# Substitutions in a minibinder against a Sphingomonas nuclear transport factor 2 family protein

The binder covered a mixed surface on its target, a nuclear transport factor 2 family protein from Sphingomonas. The site combined strands rich in aromatic residues, a helical stretch and several loops, including the C-terminal tail.

Target sequence: MIEQDSHEAVVRAQYEAFRDRRRDDSEALLAADFTFTSPYDDAIDRDTFFERCWPGGDHFVDFAIERVTVDADGAFVTYFVTTDSGAQFRNTEYLTVRDGQIHGVDVYFGASYKDGKFVAKEPF

Starting 66-residue minibinder: SEFKRLLSKVEAAIDDPNEAYGVAVENSKKLQALSLEEKLAIFAKYREKYSGFGIQMIAIEIFGDN

Predicted complex (target, then binder):
Amino acid sequence: MIEQDSHEAVVRAQYEAFRDRRRDDSEALLAADFTFTSPYDDAIDRDTFFERCWPGGDHFVDFAIERVTVDADGAFVTYFVTTDSGAQFRNTEYLTVRDGQIHGVDVYFGASYKDGKFVAKEPF
Amino acid sequence: SEFKRLLSKVEAAIDDPNEAYGVAVENSKKLQALSLEEKLAIFAKYREKYSGFGIQMIAIEIFGDN
Repeated sequence: MIEQDSHEAVVRAQYEAFRDRRRDDSEALLAADFTFTSPYDDAIDRDTFFERCWPGGDHFVDFAIERVTVDADGAFVTYFVTTDSGAQFRNTEYLTVRDGQIHGVDVYFGASYKDGKFVAKEPF
Repeated sequence: SEFKRLLSKVEAAIDDPNEAYGVAVENSKKLQALSLEEKLAIFAKYREKYSGFGIQMIAIEIFGDN
């Protein structure tokens, strides 16, 4: 298997497991040393990700991967989310992949919308 | 007050993710009408328990009034 092709397969499998609420599949894809970093989270660990982040996925009614760009260490993924309240946001994430598992996610927030209008998330 | 009623709903729901997110979604218009200080206080309750994609969604429901 070409390493970069497996990076794309691994990251797509994680987003599919998240979308489909298949926690055991997601947990198997995240390495024991996994960290998750976002504007609200500074390198939280795998257990904390499942405790604090995973539940939000129950409110996604559409999750569309728009772009996957692989490199030697992992992949950038851009996706677009619609929630059950009609809120929408686009994010780009970089996922570090090693030995068929994800070791890190860095999240870069894109714009958010509701009813087609720009939405400020927090006044900062 | 509306703030105290909303805070009480959040506190009652905060330990059950489906209920906690539901409170934000169901009450989004009322939350958006609160003062900035009140919005930040309620958001801080969510931040104690939730992170990542879900907290991003919660922020939209609380701060999303344009």

In the starting design, helix 4 of the binder lay against the target's strands. Helix 2 met target Pro55, His59 and Ser85, while helix 3 and the following loop met target Tyr40, Asp41, Arg52 and the tail.

All structures and outcomes described here were computed rather than measured. Each mutant was made from, and compared with, the best design at that point, called the reference. Substitutions always refer to the binder.

## Ser51Gly and Gly54Phe

The mutant with Ser51Gly and Gly54Phe was predicted to bind far more strongly than the starting design. Gly54 had only grazed target Gly56, whereas Phe54 lay against target Cys53, Pro55 and Gly56. Gly51 gave up the serine's side-chain hydrogen bonds to target Asp41 and Arg52 but kept the backbone bond to Arg52. Binder Asn18 and Tyr21 gained hydrogen bonds to target His59 and Asp84, respectively.

The new ring plausibly covered exposed helical surface, although this mutant did not separate the two substitutions. Both were carried forward in the new reference.

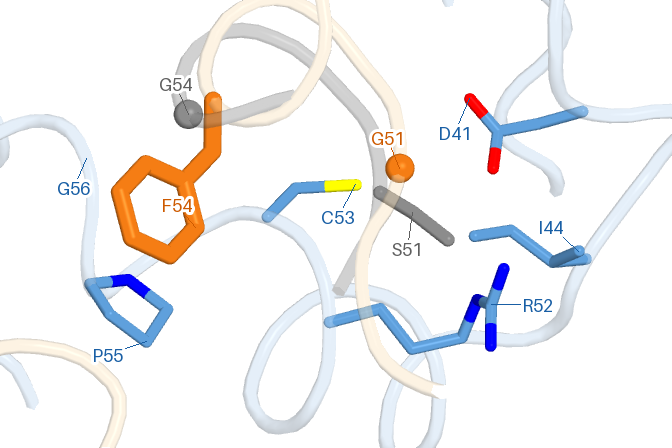
Ser51Gly and Gly54Phe, with old side chains in gray, new ones in orange, and target residues including Asp41, Arg52, Cys53, Pro55 and Gly56 in blue. Each close-up shows one of several predicted models, with close polar atoms joined by dashes; the text goes by what most predictions agree on, which may be fewer bonds.

## Leu40Pro

When Leu40Pro was introduced, predicted binding declined sharply. Leu40 had made only marginal contact with target Glu122, yet the mutant could not be placed reliably on the target. Proline lacks the amide hydrogen needed within a helix, so it may have distorted helix 3. The reference was kept.

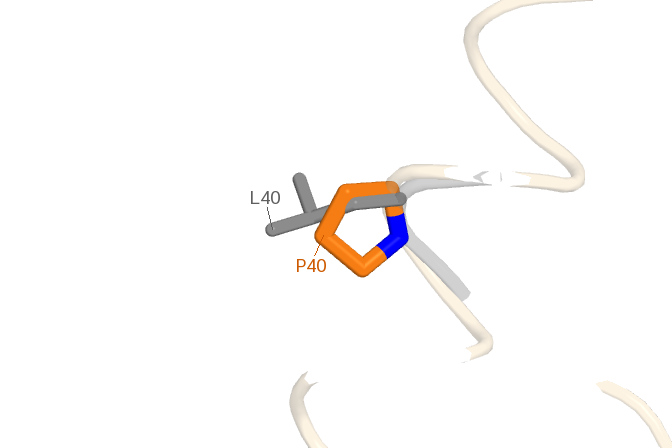
Leu40Pro, with the previous binder superimposed on the new pose.

## Glu61Tyr and Gly64Tyr

With Glu61Tyr and Gly64Tyr in place, the binder was expected to bind far worse. Glu61 had formed a hydrogen bond with target Ser85 and a salt bridge with target Lys114, while Tyr61 merely rested against Ser85. Tyr64 packed against target Val119, which the glycine had hardly reached. That packing probably could not offset the lost polar bonds, though either substitution may have contributed. Neither was retained.

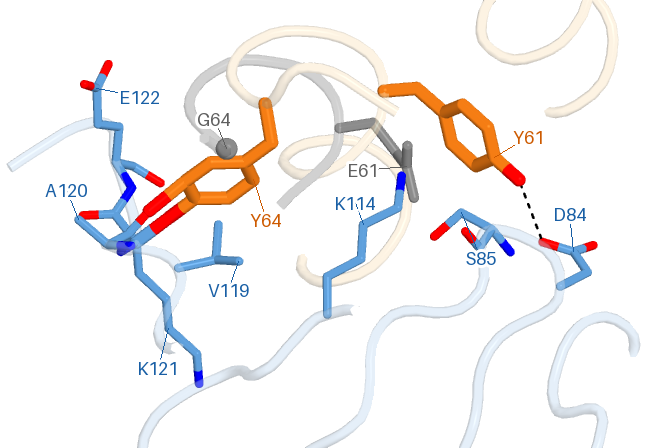
Glu61Tyr and Gly64Tyr near target Ser85, Lys114, Val119 and Ala120.

## Ile55Met

For Ile55Met, the prediction was essentially unchanged binding. Both side chains packed against target Tyr40, suggesting that either hydrophobic shape could cover this ring. Among other small shifts, binder Tyr21 switched its hydrogen bond from target Asp84 to Ser85. The reference kept Ile55.

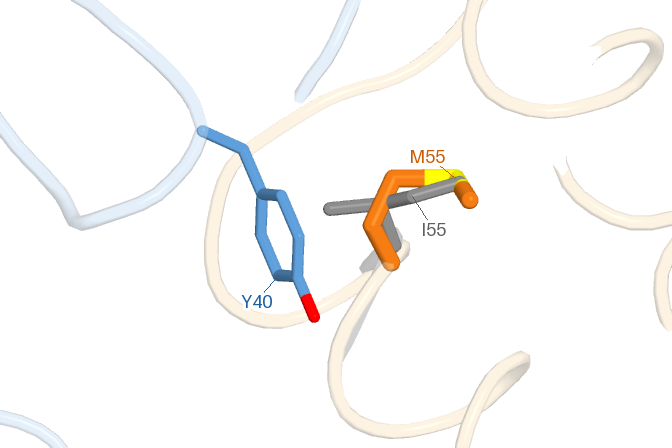
Ile55Met beside target Tyr40.

## Phe54Glu

After Phe54Glu, the modelled binder held the target more loosely than the reference did. Packing against target Cys53, Pro55 and Gly56 gave way to glancing contacts, and the glutamate formed no salt bridge with nearby target Arg52. A carboxylate, which is costly to remove from water, appeared ill suited to this largely nonpolar patch. Phe54 stayed.

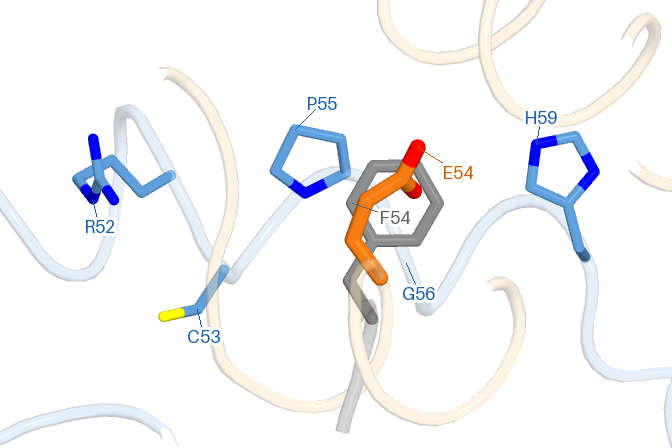
Phe54Glu with target Arg52, Cys53, Pro55, Gly56 and His59.

## Ser35Pro and Ile55Met

Ser35Pro with Ile55Met was computed to be roughly neutral for affinity. Neither serine nor proline at position 35 made a lasting target contact, and Met55 again took the isoleucine's place against target Tyr40. The proline was probably tolerated because it fell in a loop. The pair was not carried forward.

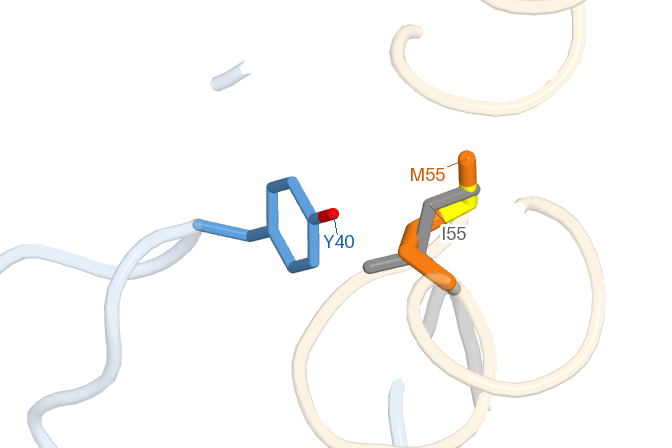
The Ile55Met substitution of this pair, next to target Tyr40.

## Leu36Val and Glu61Thr

The mutant carrying Leu36Val and Glu61Thr was predicted to be a far weaker binder, and no dependable binding arrangement emerged. Leu36 had no persistent target contact in the reference, whereas Glu61 bonded to target Ser85 and Lys114. Short, neutral threonine could not supply that salt bridge, and both new residues are β-branched, which tends to disfavor helices. These possible causes were not separated, and the reference stood.

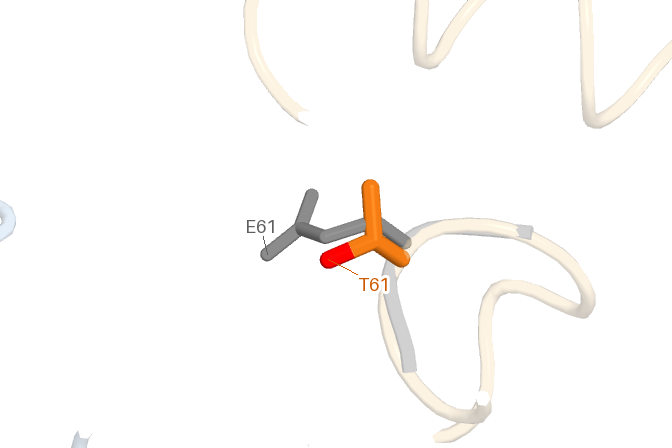
Glu61Thr, with the previous binder overlaid on the new pose.

## Tyr21Asn

On introduction of Tyr21Asn, predicted binding fell steeply. Tyr21 had packed against target His59 and hydrogen-bonded to target Asp84, but the mutant's position on the target was uncertain. Asparagine can form hydrogen bonds, yet it probably lacked the reach and nonpolar surface to replace the ring. Tyr21 was retained.

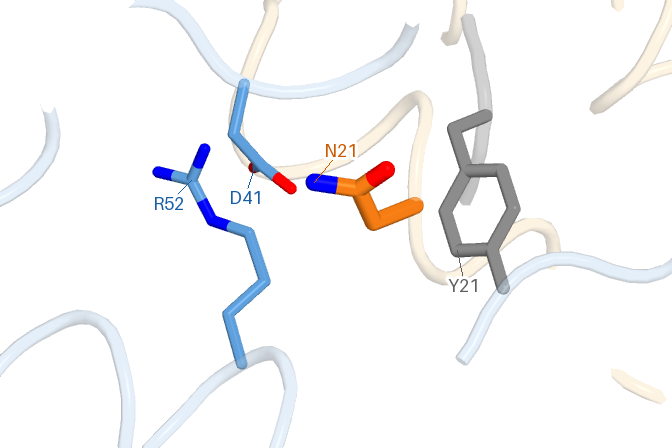
Tyr21Asn with target Asp41 and Arg52, the previous binder superimposed on the new pose.

## Phe54Met

With Phe54Met in place, the binder was expected to bind worse. Methionine kept the packing against target Gly56 but not against Cys53 or Pro55. Together with the glutamate result, this suggested that the patch favored a broad, flat ring and that hydrophobicity alone was insufficient. The reference was unchanged.

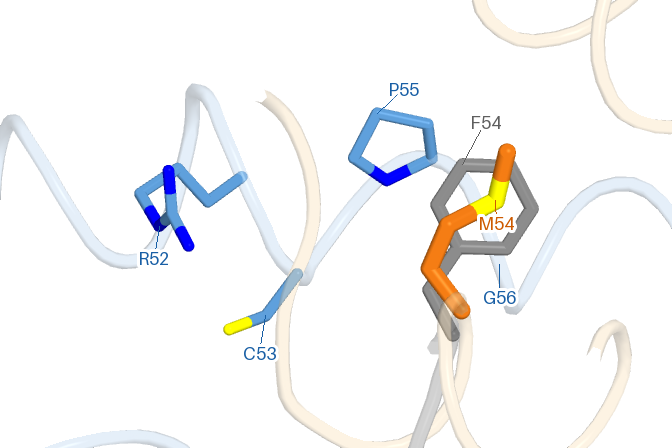
Phe54Met beside target Arg52, Cys53, Pro55 and Gly56.

## Phe53Val

For Phe53Val, the prediction was better binding. In the reference, Phe53 had contacted target Phe18, Phe36, Phe49 and Cys53. Val53 instead sat against target Phe60 and Phe89, and binder Ile60 also gained contact with Phe89.

The partners of Phe53 had varied among earlier models, hinting that its ring fitted this aromatic pocket awkwardly. A compact side chain may have let helix 4 settle better against the strands. Val53 joined Gly51 and Phe54 in the new reference.

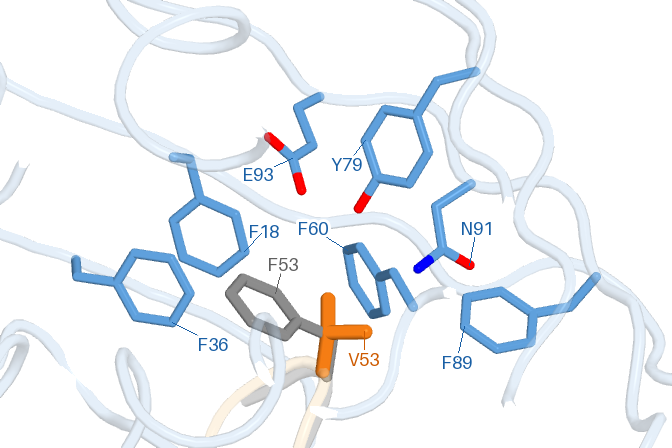
Phe53Val among target Phe18, Phe36, Phe60, Tyr79 and Phe89.

## Tyr21Gln

After Tyr21Gln, the binder was predicted to hold the target far more loosely, and its placement was unreliable. Although longer than asparagine, glutamine likewise seemed unable to replace the tyrosine's packing against target His59 and bond to target Asp84. The substitution was dropped.

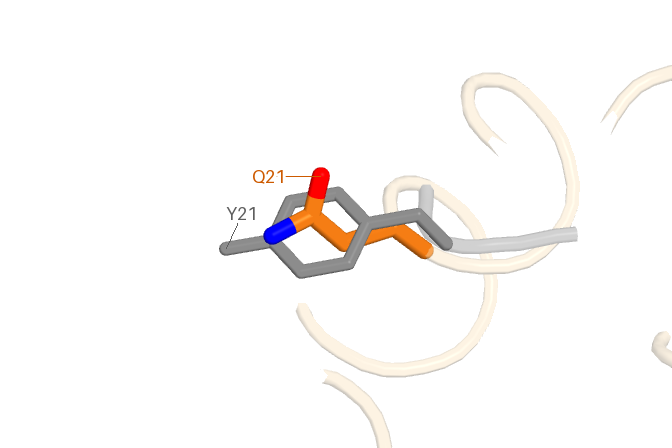
Tyr21Gln, with the previous binder aligned to the new pose.

## Gln56Ile

Gln56Ile was computed to reduce affinity greatly. Isoleucine preserved the packing against target Phe89 and Phe109 and added contact with target Lys121, but lost the hydrogen bond to target Asn91. This probably left a polar group without a partner in aromatic surroundings, a cost that extra packing did not repay. Gln56 remained.

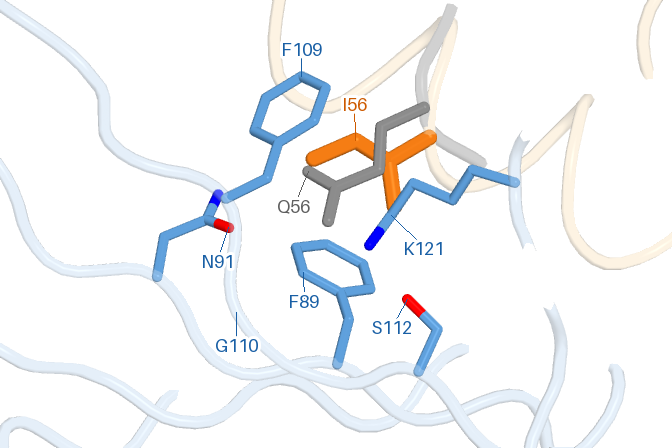
Gln56Ile with target Phe89, Asn91, Phe109 and Lys121.

## Ile55Tyr and Phe63Tyr

The mutant with Ile55Tyr and Phe63Tyr was a far weaker predicted binder and gave no trustworthy model of the complex. Ile55 had rested on target Tyr40, and binder Phe63 on target Lys121, Glu122 and Pro123. Added bulk at position 55 or a hydroxyl at 63 may have interfered, but no contacts were available to decide. Neither was kept.

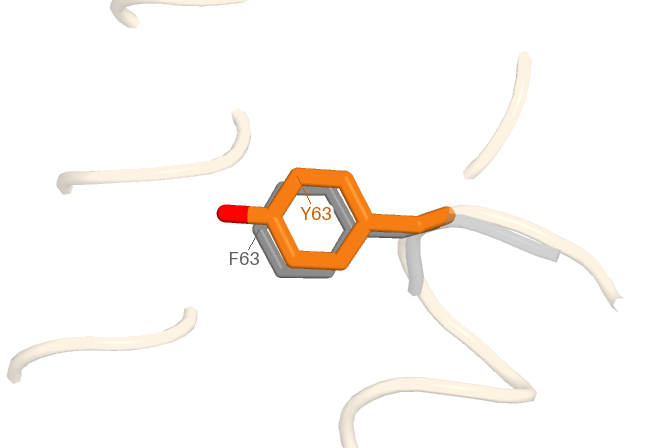
Phe63Tyr, with the previous binder overlaid on the new pose.

## Gly51Gln and Gln56Ser

When Gly51Gln and Gln56Ser were introduced, predicted binding dropped sharply and the binder's orientation became uncertain. Gly51 had bonded to the backbone of target Arg52, while Gln56 had engaged target Phe89, Asn91 and Phe109. Serine was probably too short to reach Asn91, and glutamine may have crowded the loop. Their shares could not be assigned, and the reference was kept.

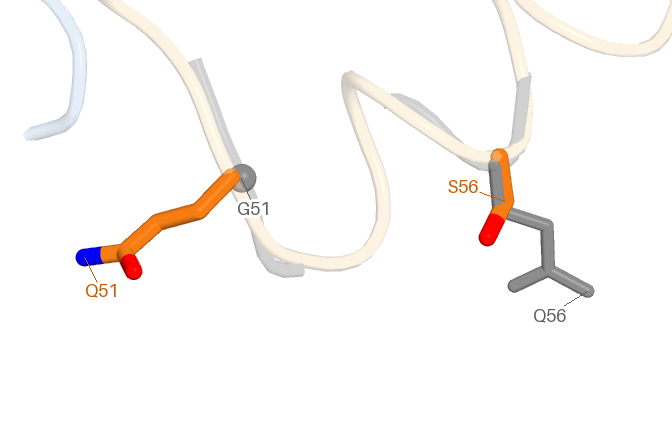
Gln56Ser and Gly51Gln, with the previous binder superimposed on the new pose.

## Val53Ile

With Val53Ile in place, the binder was expected to bind about as well as the reference. Isoleucine kept the contacts with target Phe60 and Phe89 and also reached target Tyr79. The pocket apparently accepted one more carbon without clear benefit, and Val53 stayed.

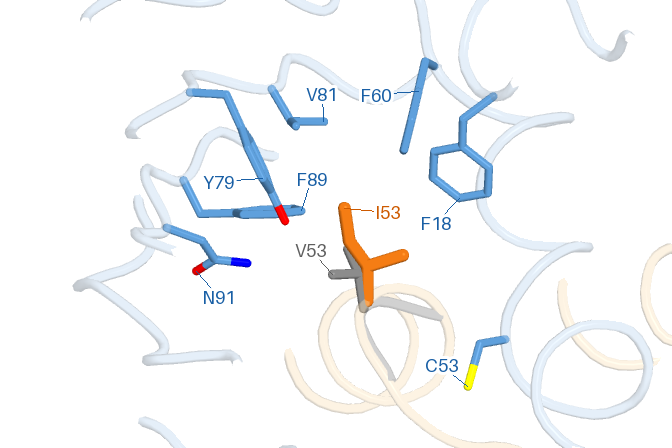
Val53Ile among target Phe18, Phe60, Tyr79, Val81 and Phe89.

## Tyr21Val

For Tyr21Val, the prediction was worse binding. Valine still packed against target His59 but could not hydrogen-bond to target Asp84. Binder Leu36, Phe43 and Met57 also lost contacts with target Pro123, Glu122 and Gly56, respectively. The decline was milder than with either amide, suggesting that nonpolar contact with His59 supplied part of the tyrosine's contribution. Tyr21 was kept.

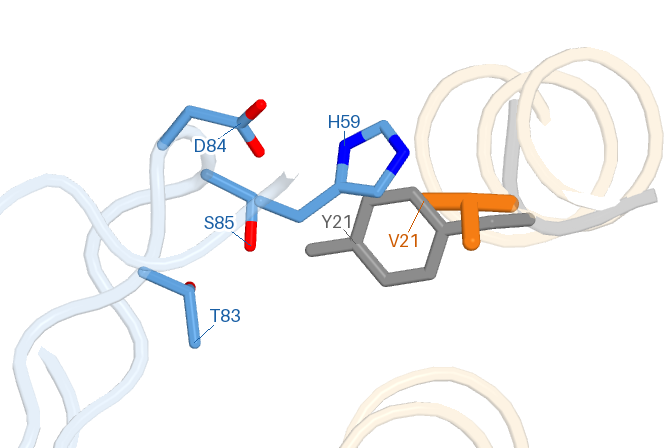
Tyr21Val near target His59, Thr83, Asp84 and Ser85.

## Ser51Gly, Phe53Val and Gly54Phe together

The best design overall carried Ser51Gly, Phe53Val and Gly54Phe. It was predicted to bind far better than the starting design, and its interface was modelled with confidence.

Final sequence: SEFKRLLSKVEAAIDDPNEAYGVAVENSKKLQALSLEEKLAIFAKYREKYGGVFIQMIAIEIFGDN

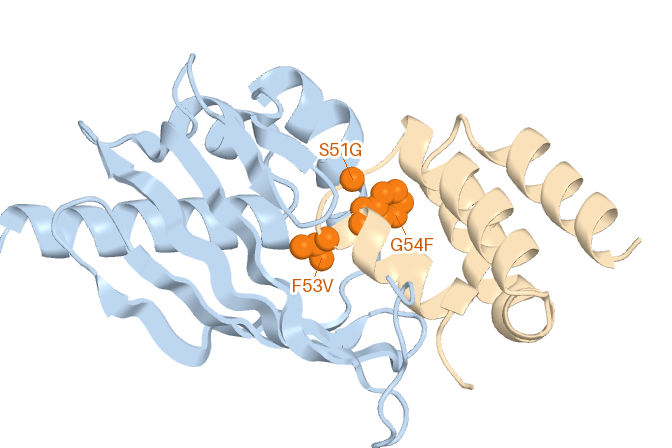
The final complex, with the target in pale blue, the binder in pale orange and side chains that differ from the start as orange spheres.

The predictions favored an interface built around binder helix 4. They preferred compact valine or isoleucine at position 53 against target Phe60 and Phe89, and phenylalanine at 54 over target Pro55 and Gly56. They also favored glutamine at 56, bonded to target Asn91, and, on helix 2, tyrosine at 21, combining packing against target His59 with a hydrogen bond to the Asp84 loop. Isoleucine or methionine at 55 served about equally against target Tyr40.

Support for three other binder residues came only from paired substitutions: Gly51 against the backbone of target Arg52, Glu61 between target Ser85 and Lys114, and Phe63 on the target's tail. The predictions disfavored proline within helix 3, glutamate or methionine at 54, smaller side chains at 21, and trading the polar bonds of positions 56 and probably 61 for packing alone.